Biochemist: The target is a winged helix-turn-helix domain-containing protein from Thermogemmatispora, possibly just one domain of it: MDEAQSSRILLRSDLSFDPALAILQRQDKTILLTAREAAVLRALLQSPRCWHSADALASRLKRRWPHINAHSIEQIIVGLRRKLGESGKHPTILLSRYGFGYGIFPQGPKAG

The starting design is a 91-residue minibinder: SLSRAETAEYFIILLRLQGISKKDAEEIVRLYFEGRGSPKALKEAAKALKKHKAFAAESEEDLEETFLFALEKIAKGKFVFTEKQLRAAAQ

Structure prediction before any mutation:
Amino acid sequence: MDEAQSSRILLRSDLSFDPALAILQRQDKTILLTAREAAVLRALLQSPRCWHSADALASRLKRRWPHINAHSIEQIIVGLRRKLGESGKHPTILLSRYGFGYGIFPQGPKAG
Amino acid sequence: SLSRAETAEYFIILLRLQGISKKDAEEIVRLYFEGRGSPKALKEAAKALKKHKAFAAESEEDLEETFLFALEKIAKGKFVFTEKQLRAAAQ
């Protein structure tokens, strides 16, 4: 079984996501994601380069977190951006589009 | 798998790598292990963790879940730290 090879997803040249450990890895930096942050990032990566409304993301996570709502998603995205090293003014991979929601746009050769 | 002492040490390292001070990382882990992993100990550790910017937006209940997930992976030896990371966490 080659889980280690298939479990990491390149987001930027210097940044990968390990969904099995719920971490972002940047060279020597290991950044721990919360359970909800990891879940949102996984949901976005299931359909990369697409827009996901906060309501749609909340609906996908409600089985595990029954009280999650669109506002929760917005707060989780703020946390994710900080951990990705992104700003809301000049994001590069975790983008938002008014009226459409959020999308993940990895800059590596392919998103896993 | 890691011993209990090794698990605690590695957990402190992981927290230090999140930018948490040595004193605070040690306190968070000690709250859990000195309380022998009881529900109350977990709640106190999560409350202490919530004081830090990387975790402040999450509820205590969600942080309990995050804490236990990380603990399990550490105890099973899933986290490996480079020599550079170990030195950085020791500062």

How does it sit?

Structural biologist: Every structure and binding outcome here is a computed prediction, not a measurement. The binder's Q18, in helix 1, hydrogen bonds to the backbone of the target's T30 and L32, on a strand. From helix 4, the binder's D62 and E65 form salt bridges with the target's R36 and R64. The binder's loop residues F55 and F79 cover target L32 and T34, and L21 and I23, respectively, while helix 5 lies against target D28.

Biochemist: What happens with F to A at binder position 69 and Q to T at 85?

Structural biologist: Predicted binding is much weaker. F69, in helix 4, rests on target L21 and A22, and Q85, in helix 5, hydrogen bonds to target T30 and the backbone of D28. Both replacements are shorter and may fall short of those partners, but the variant has no reliable pose, and either could be responsible.

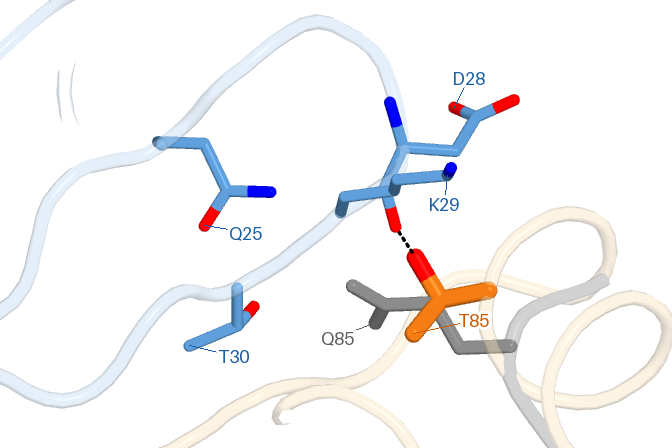
Q to T at 85 beside target Q25, D28, K29 and T30, with the old side chain gray, the new one orange and target residues blue. Dashes in these pictures mark polar contacts in a single prediction; the text follows the consensus of the predictions, so the two can differ.

Biochemist: And T to V at 66 with Q to H at 85?

Structural biologist: Predicted affinity falls sharply. T66, in helix 4, touches target T34 and hydrogen bonds to the backbone of A35. Valine has a similar shape without the hydroxyl, and histidine puts a rigid ring in place of a flexible amide. Either could upset the hydrogen bonding, though the model cannot place this design with confidence.

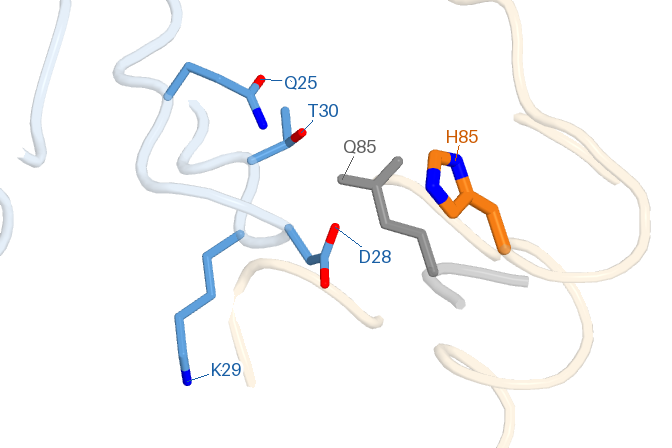
Q to H at 85, laid onto the earlier pose, with target Q25, D28, K29 and T30.

Biochemist: What about F to T at 79 alone?

Structural biologist: The predicted effect is strongly negative. No dependable pose emerges, but a small polar side chain presumably cannot cover the target's hydrophobic L21 and I23 as the ring does.

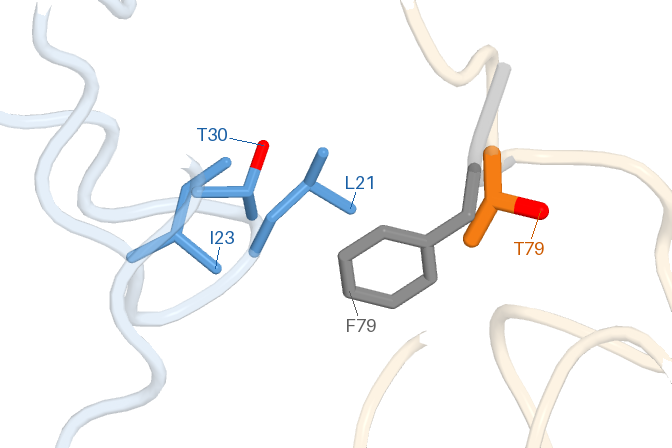
F to T at 79, laid onto the earlier pose, with target L21, I23 and T30.

Biochemist: Suppose it is F to L at 79, with A to R at 54.

Structural biologist: That design is predicted to bind far more weakly, and its placement is uncertain. Leucine stays hydrophobic but lacks the flat ring. The binder's loop residue A54 makes a backbone hydrogen bond with target K83, so arginine might bring like charges together. The two effects cannot be separated.

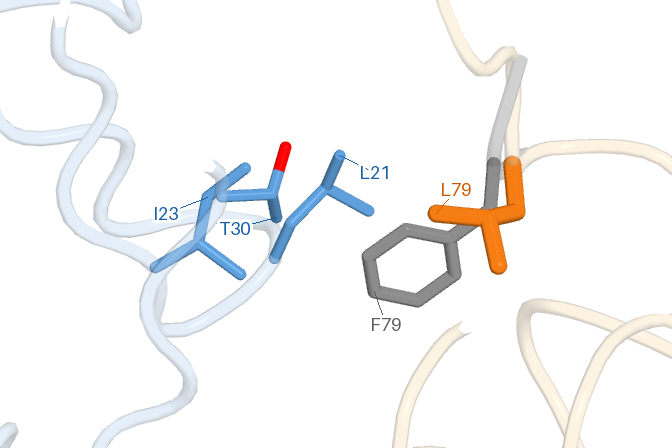
F to L at 79, laid onto the earlier pose, with target L21, I23 and T30.

Biochemist: How about F to L at 55 and A to G at 57?

Structural biologist: Predicted binding is weaker. F55 lies across target L32 and T34, while A57 has no lasting contact. Leucine may cover less surface and glycine may loosen the loop, but there is no trustworthy pose to check.

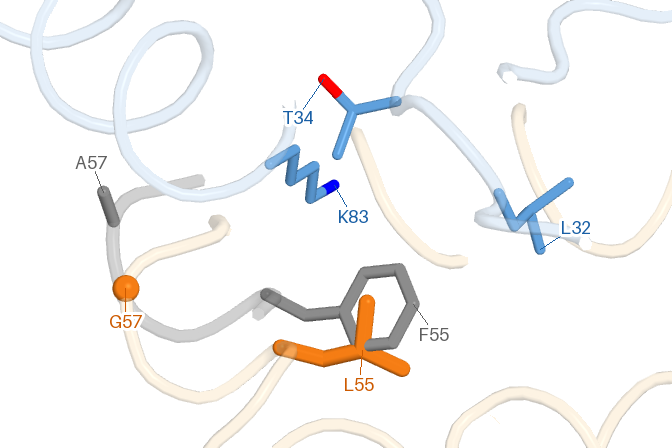
F to L at 55 and A to G at 57, with target L32, T34 and K83.

Biochemist: What does Q to I at 85 do by itself?

Structural biologist: Predicted affinity drops steeply, and the docking is unresolved. Isoleucine's side chain cannot hydrogen bond, which suggests that the target surface around D28 and T30 needs a polar partner.

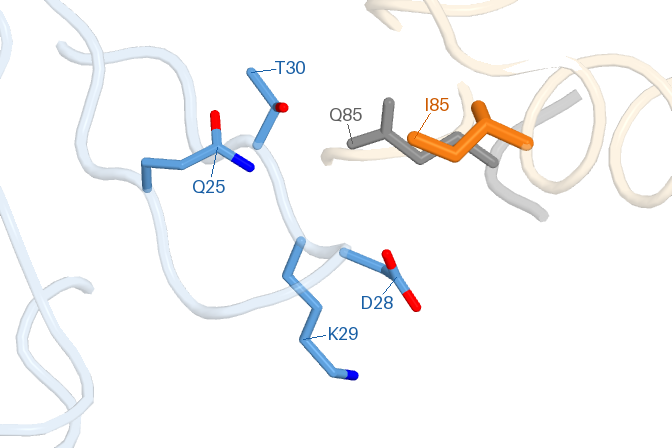
Q to I at 85, laid onto the earlier pose, with target Q25, D28, K29 and T30.

Biochemist: And T to G at 66 with F to M at 69?

Structural biologist: The predicted effect is very negative. Glycine removes the side chain that meets target T34 and A35 and tends to destabilize helices, while methionine replaces the ring against target L21 and A22. Without a credible pose, I cannot divide the blame.

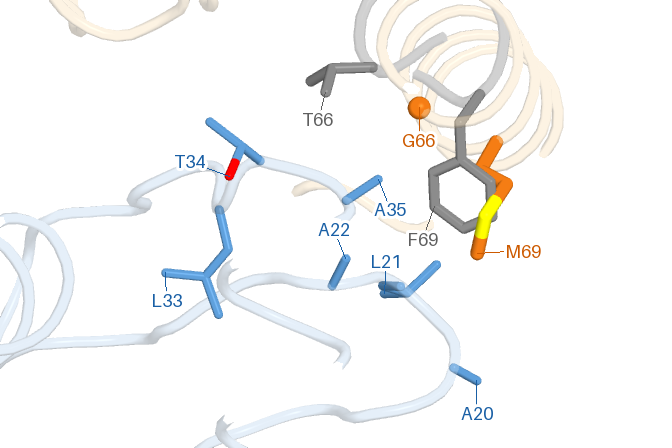
T to G at 66 and F to M at 69, with target A20, L21, A22, L33, T34 and A35.

Biochemist: What about E to K at 65?

Structural biologist: Predicted binding is far weaker. E65 pairs with target R64, hydrogen bonds to W65 and touches A35. Lysine has no settled pose, but a positive charge facing that arginine would probably turn attraction into repulsion.

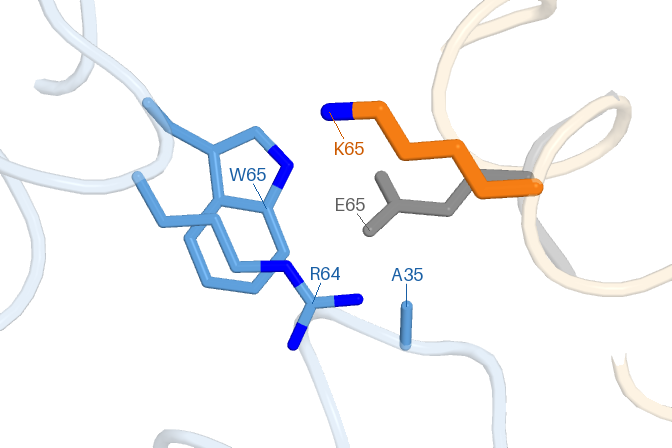
E to K at 65, laid onto the earlier pose, with target A35, R64 and W65.

Biochemist: How do L to S at 17 and K to I at 73 fare?

Structural biologist: Together they are predicted to bind much more weakly, with no clear docking. The binder's L17 only grazes target T30, and K73 leans on target L21. Serine might unsettle helix 1, or isoleucine might lack lysine's reach, but the contacts do not decide it.

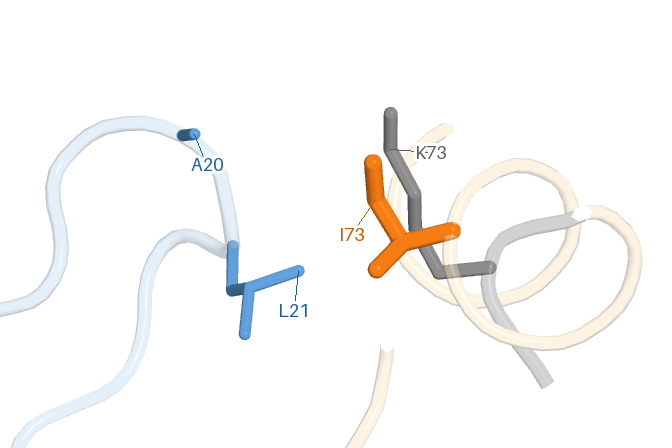
K to I at 73, with target A20 and L21.

Biochemist: And L to M at 14?

Structural biologist: Predicted affinity falls. L14, in helix 1, just brushes target T30 and L32. Methionine settles against T30, and the binder's A70 gains contact with target L32. Those gains do not explain the result, so more contact need not mean a better design.

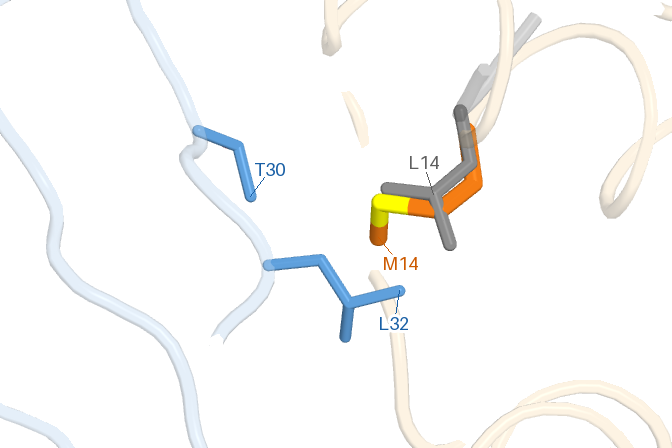
L to M at 14, with target T30 and L32.

Biochemist: What about Q to E at 85?

Structural biologist: Predicted binding is stronger, and this becomes the current lead. Like glutamine, glutamate touches target D28 and hydrogen bonds to T30. It gives up the bond to D28's backbone, but adds bonds to target Q25 and the backbone of K29 and T30, and rests against K29. The binder's A70 also meets target L32. I infer that a carboxylate, an excellent hydrogen bond acceptor, suits this strand when held at glutamine's length.

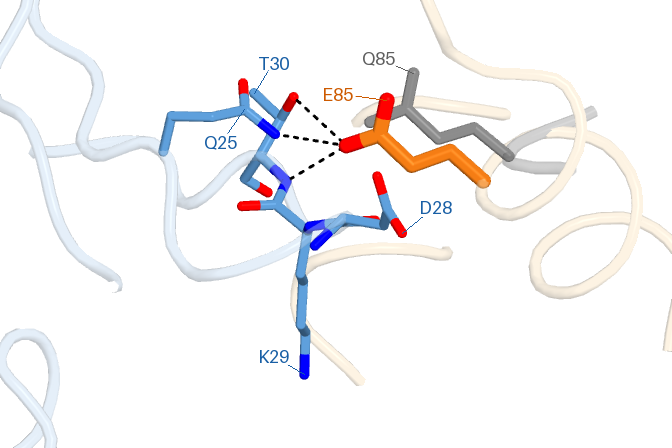
Q to E at 85, with target Q25, D28, K29 and T30.

Biochemist: From that lead, what about F to Y at 79 with E to Q at 85?

Structural biologist: The predicted effect is negative. Tyrosine keeps the contact with target L21 and I23 and adds a hydrogen bond to L21's backbone, though it loses the lead's contact with T30. Glutamine returns to bonding with target T30 and D28's backbone, and the binder's L14 and A70 lose target L32. Giving up glutamate's network is a plausible cause, although both positions change.

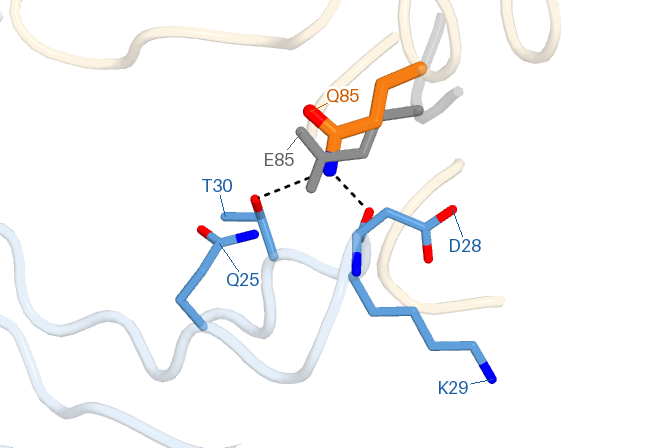
E to Q at 85, with target Q25, D28, K29 and T30.

Biochemist: And L to Y at 14?

Structural biologist: Predicted affinity falls a long way. In the current lead, L14 sits against target L32. The bulkier tyrosine may not fit there, though its pose is too uncertain to show a clash.

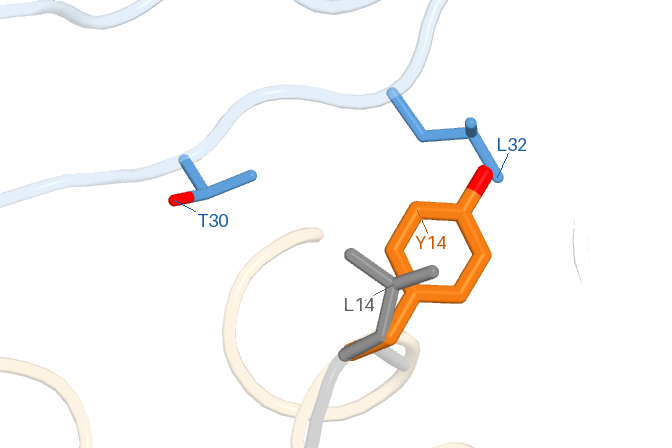
L to Y at 14, laid onto the earlier pose, with target T30 and L32.

Biochemist: What does E to D at 85 do?

Structural biologist: Predicted binding is much weaker. Aspartate only skims target D28 and T30, the hydrogen bonds at this position vanish, and the binder's A70 leaves target L32. The charge is the same but the side chain is one carbon shorter, so reach appears essential.

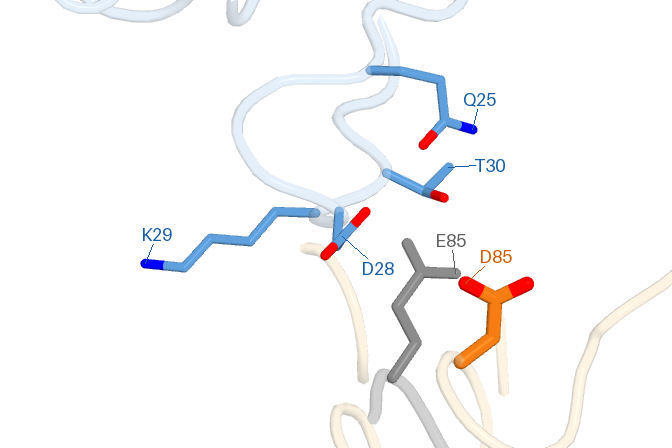
E to D at 85, with target Q25, D28, K29 and T30.

Biochemist: How about F to Q at 81?

Structural biologist: It is predicted to bind far more weakly, with no convincing pose. The binder's F81 makes only glancing contact with target T30, too little to explain this. Its ring may support the loop that carries position 79.

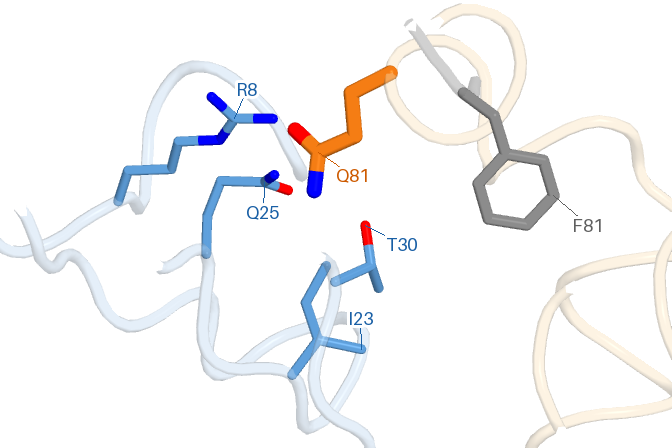
F to Q at 81, laid onto the earlier pose, with target R8, I23, Q25 and T30.

Biochemist: And F to L at 69 with F to Y at 79?

Structural biologist: Predicted affinity rises, making this the current lead. Leucine leaves target L21 and A22 and only brushes A35 and R64. Tyrosine again covers target L21 and I23 and bonds to L21's backbone. The binder's E85 loses its bond to target Q25, so that one seems dispensable. Tyrosine's added bond may help, but neither mutation is tested alone on the previous lead, so the credit belongs to the pair.

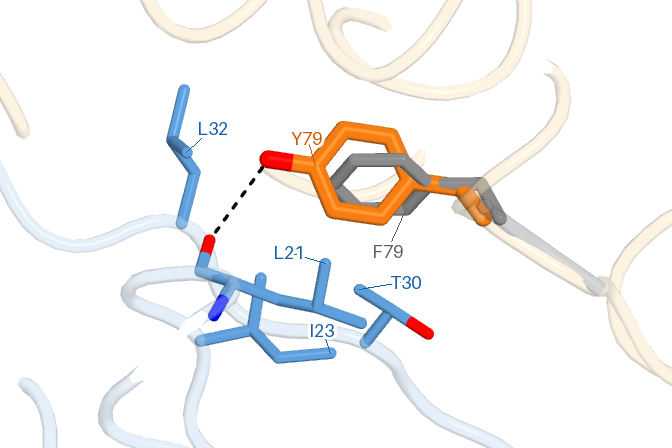
F to Y at 79, with target L21, I23, T30 and L32.

Biochemist: What about Y to A at 10 with E to D at 65?

Structural biologist: Predicted binding is weaker. Neither residue at binder position 10 holds a contact with the target. Aspartate at 65 loses the salt bridge to target R64 and the hydrogen bond to W65, staying only marginally in touch with them and A35. The binder's F81 also slips off target T30, and E85 off K29. Shorter reach is a likely cause, though alanine could affect the binder's fold.

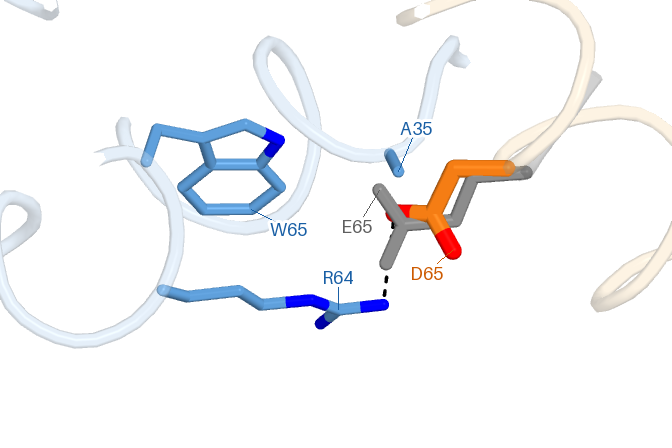
E to D at 65, with target A35, R64 and W65.

Biochemist: Which design is best overall?

Structural biologist: The one carrying Q to E at 85, F to L at 69 and F to Y at 79. It is predicted to bind far more tightly than the start, with a confidently modelled interface: SLSRAETAEYFIILLRLQGISKKDAEEIVRLYFEGRGSPKALKEAAKALKKHKAFAAESEEDLEETFLLALEKIAKGKYVFTEKELRAAAQ

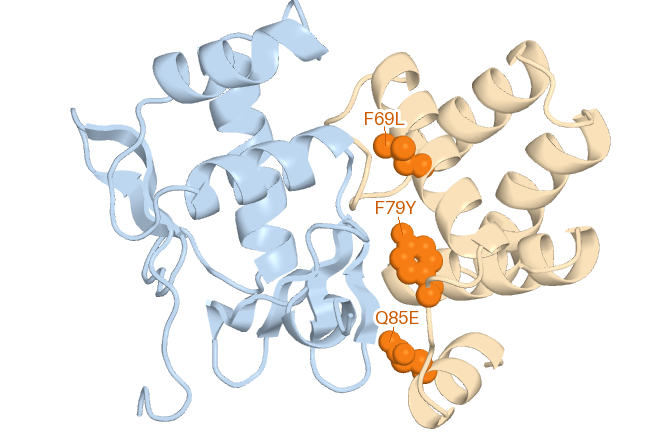
The final complex, target pale blue and binder pale orange, with side chains that differ from the start as orange spheres.

Biochemist: So what does this target want from a binder?

Structural biologist: The predictions favor glutamate at binder position 85, long enough to hydrogen bond with target K29 and T30, and glutamate at 65, reaching target R64 and W65. They favor an aromatic ring at 79 over target L21 and I23, best as tyrosine paired with leucine at 69, along with leucine at 14 against target L32 and phenylalanine at 81.

The best design also keeps F55 and T66 against target T34, and K73 against target L21, though these change only in double mutants. Its Q18 bonds to the target strand's backbone, and E58 and D62 pair with target R36, but those positions are untested.

The predictions disfavor a shorter or hydrophobic residue at 85, a positive charge and probably a shorter acid at 65, a small polar residue at 79, glutamine at 81, and methionine or tyrosine at 14.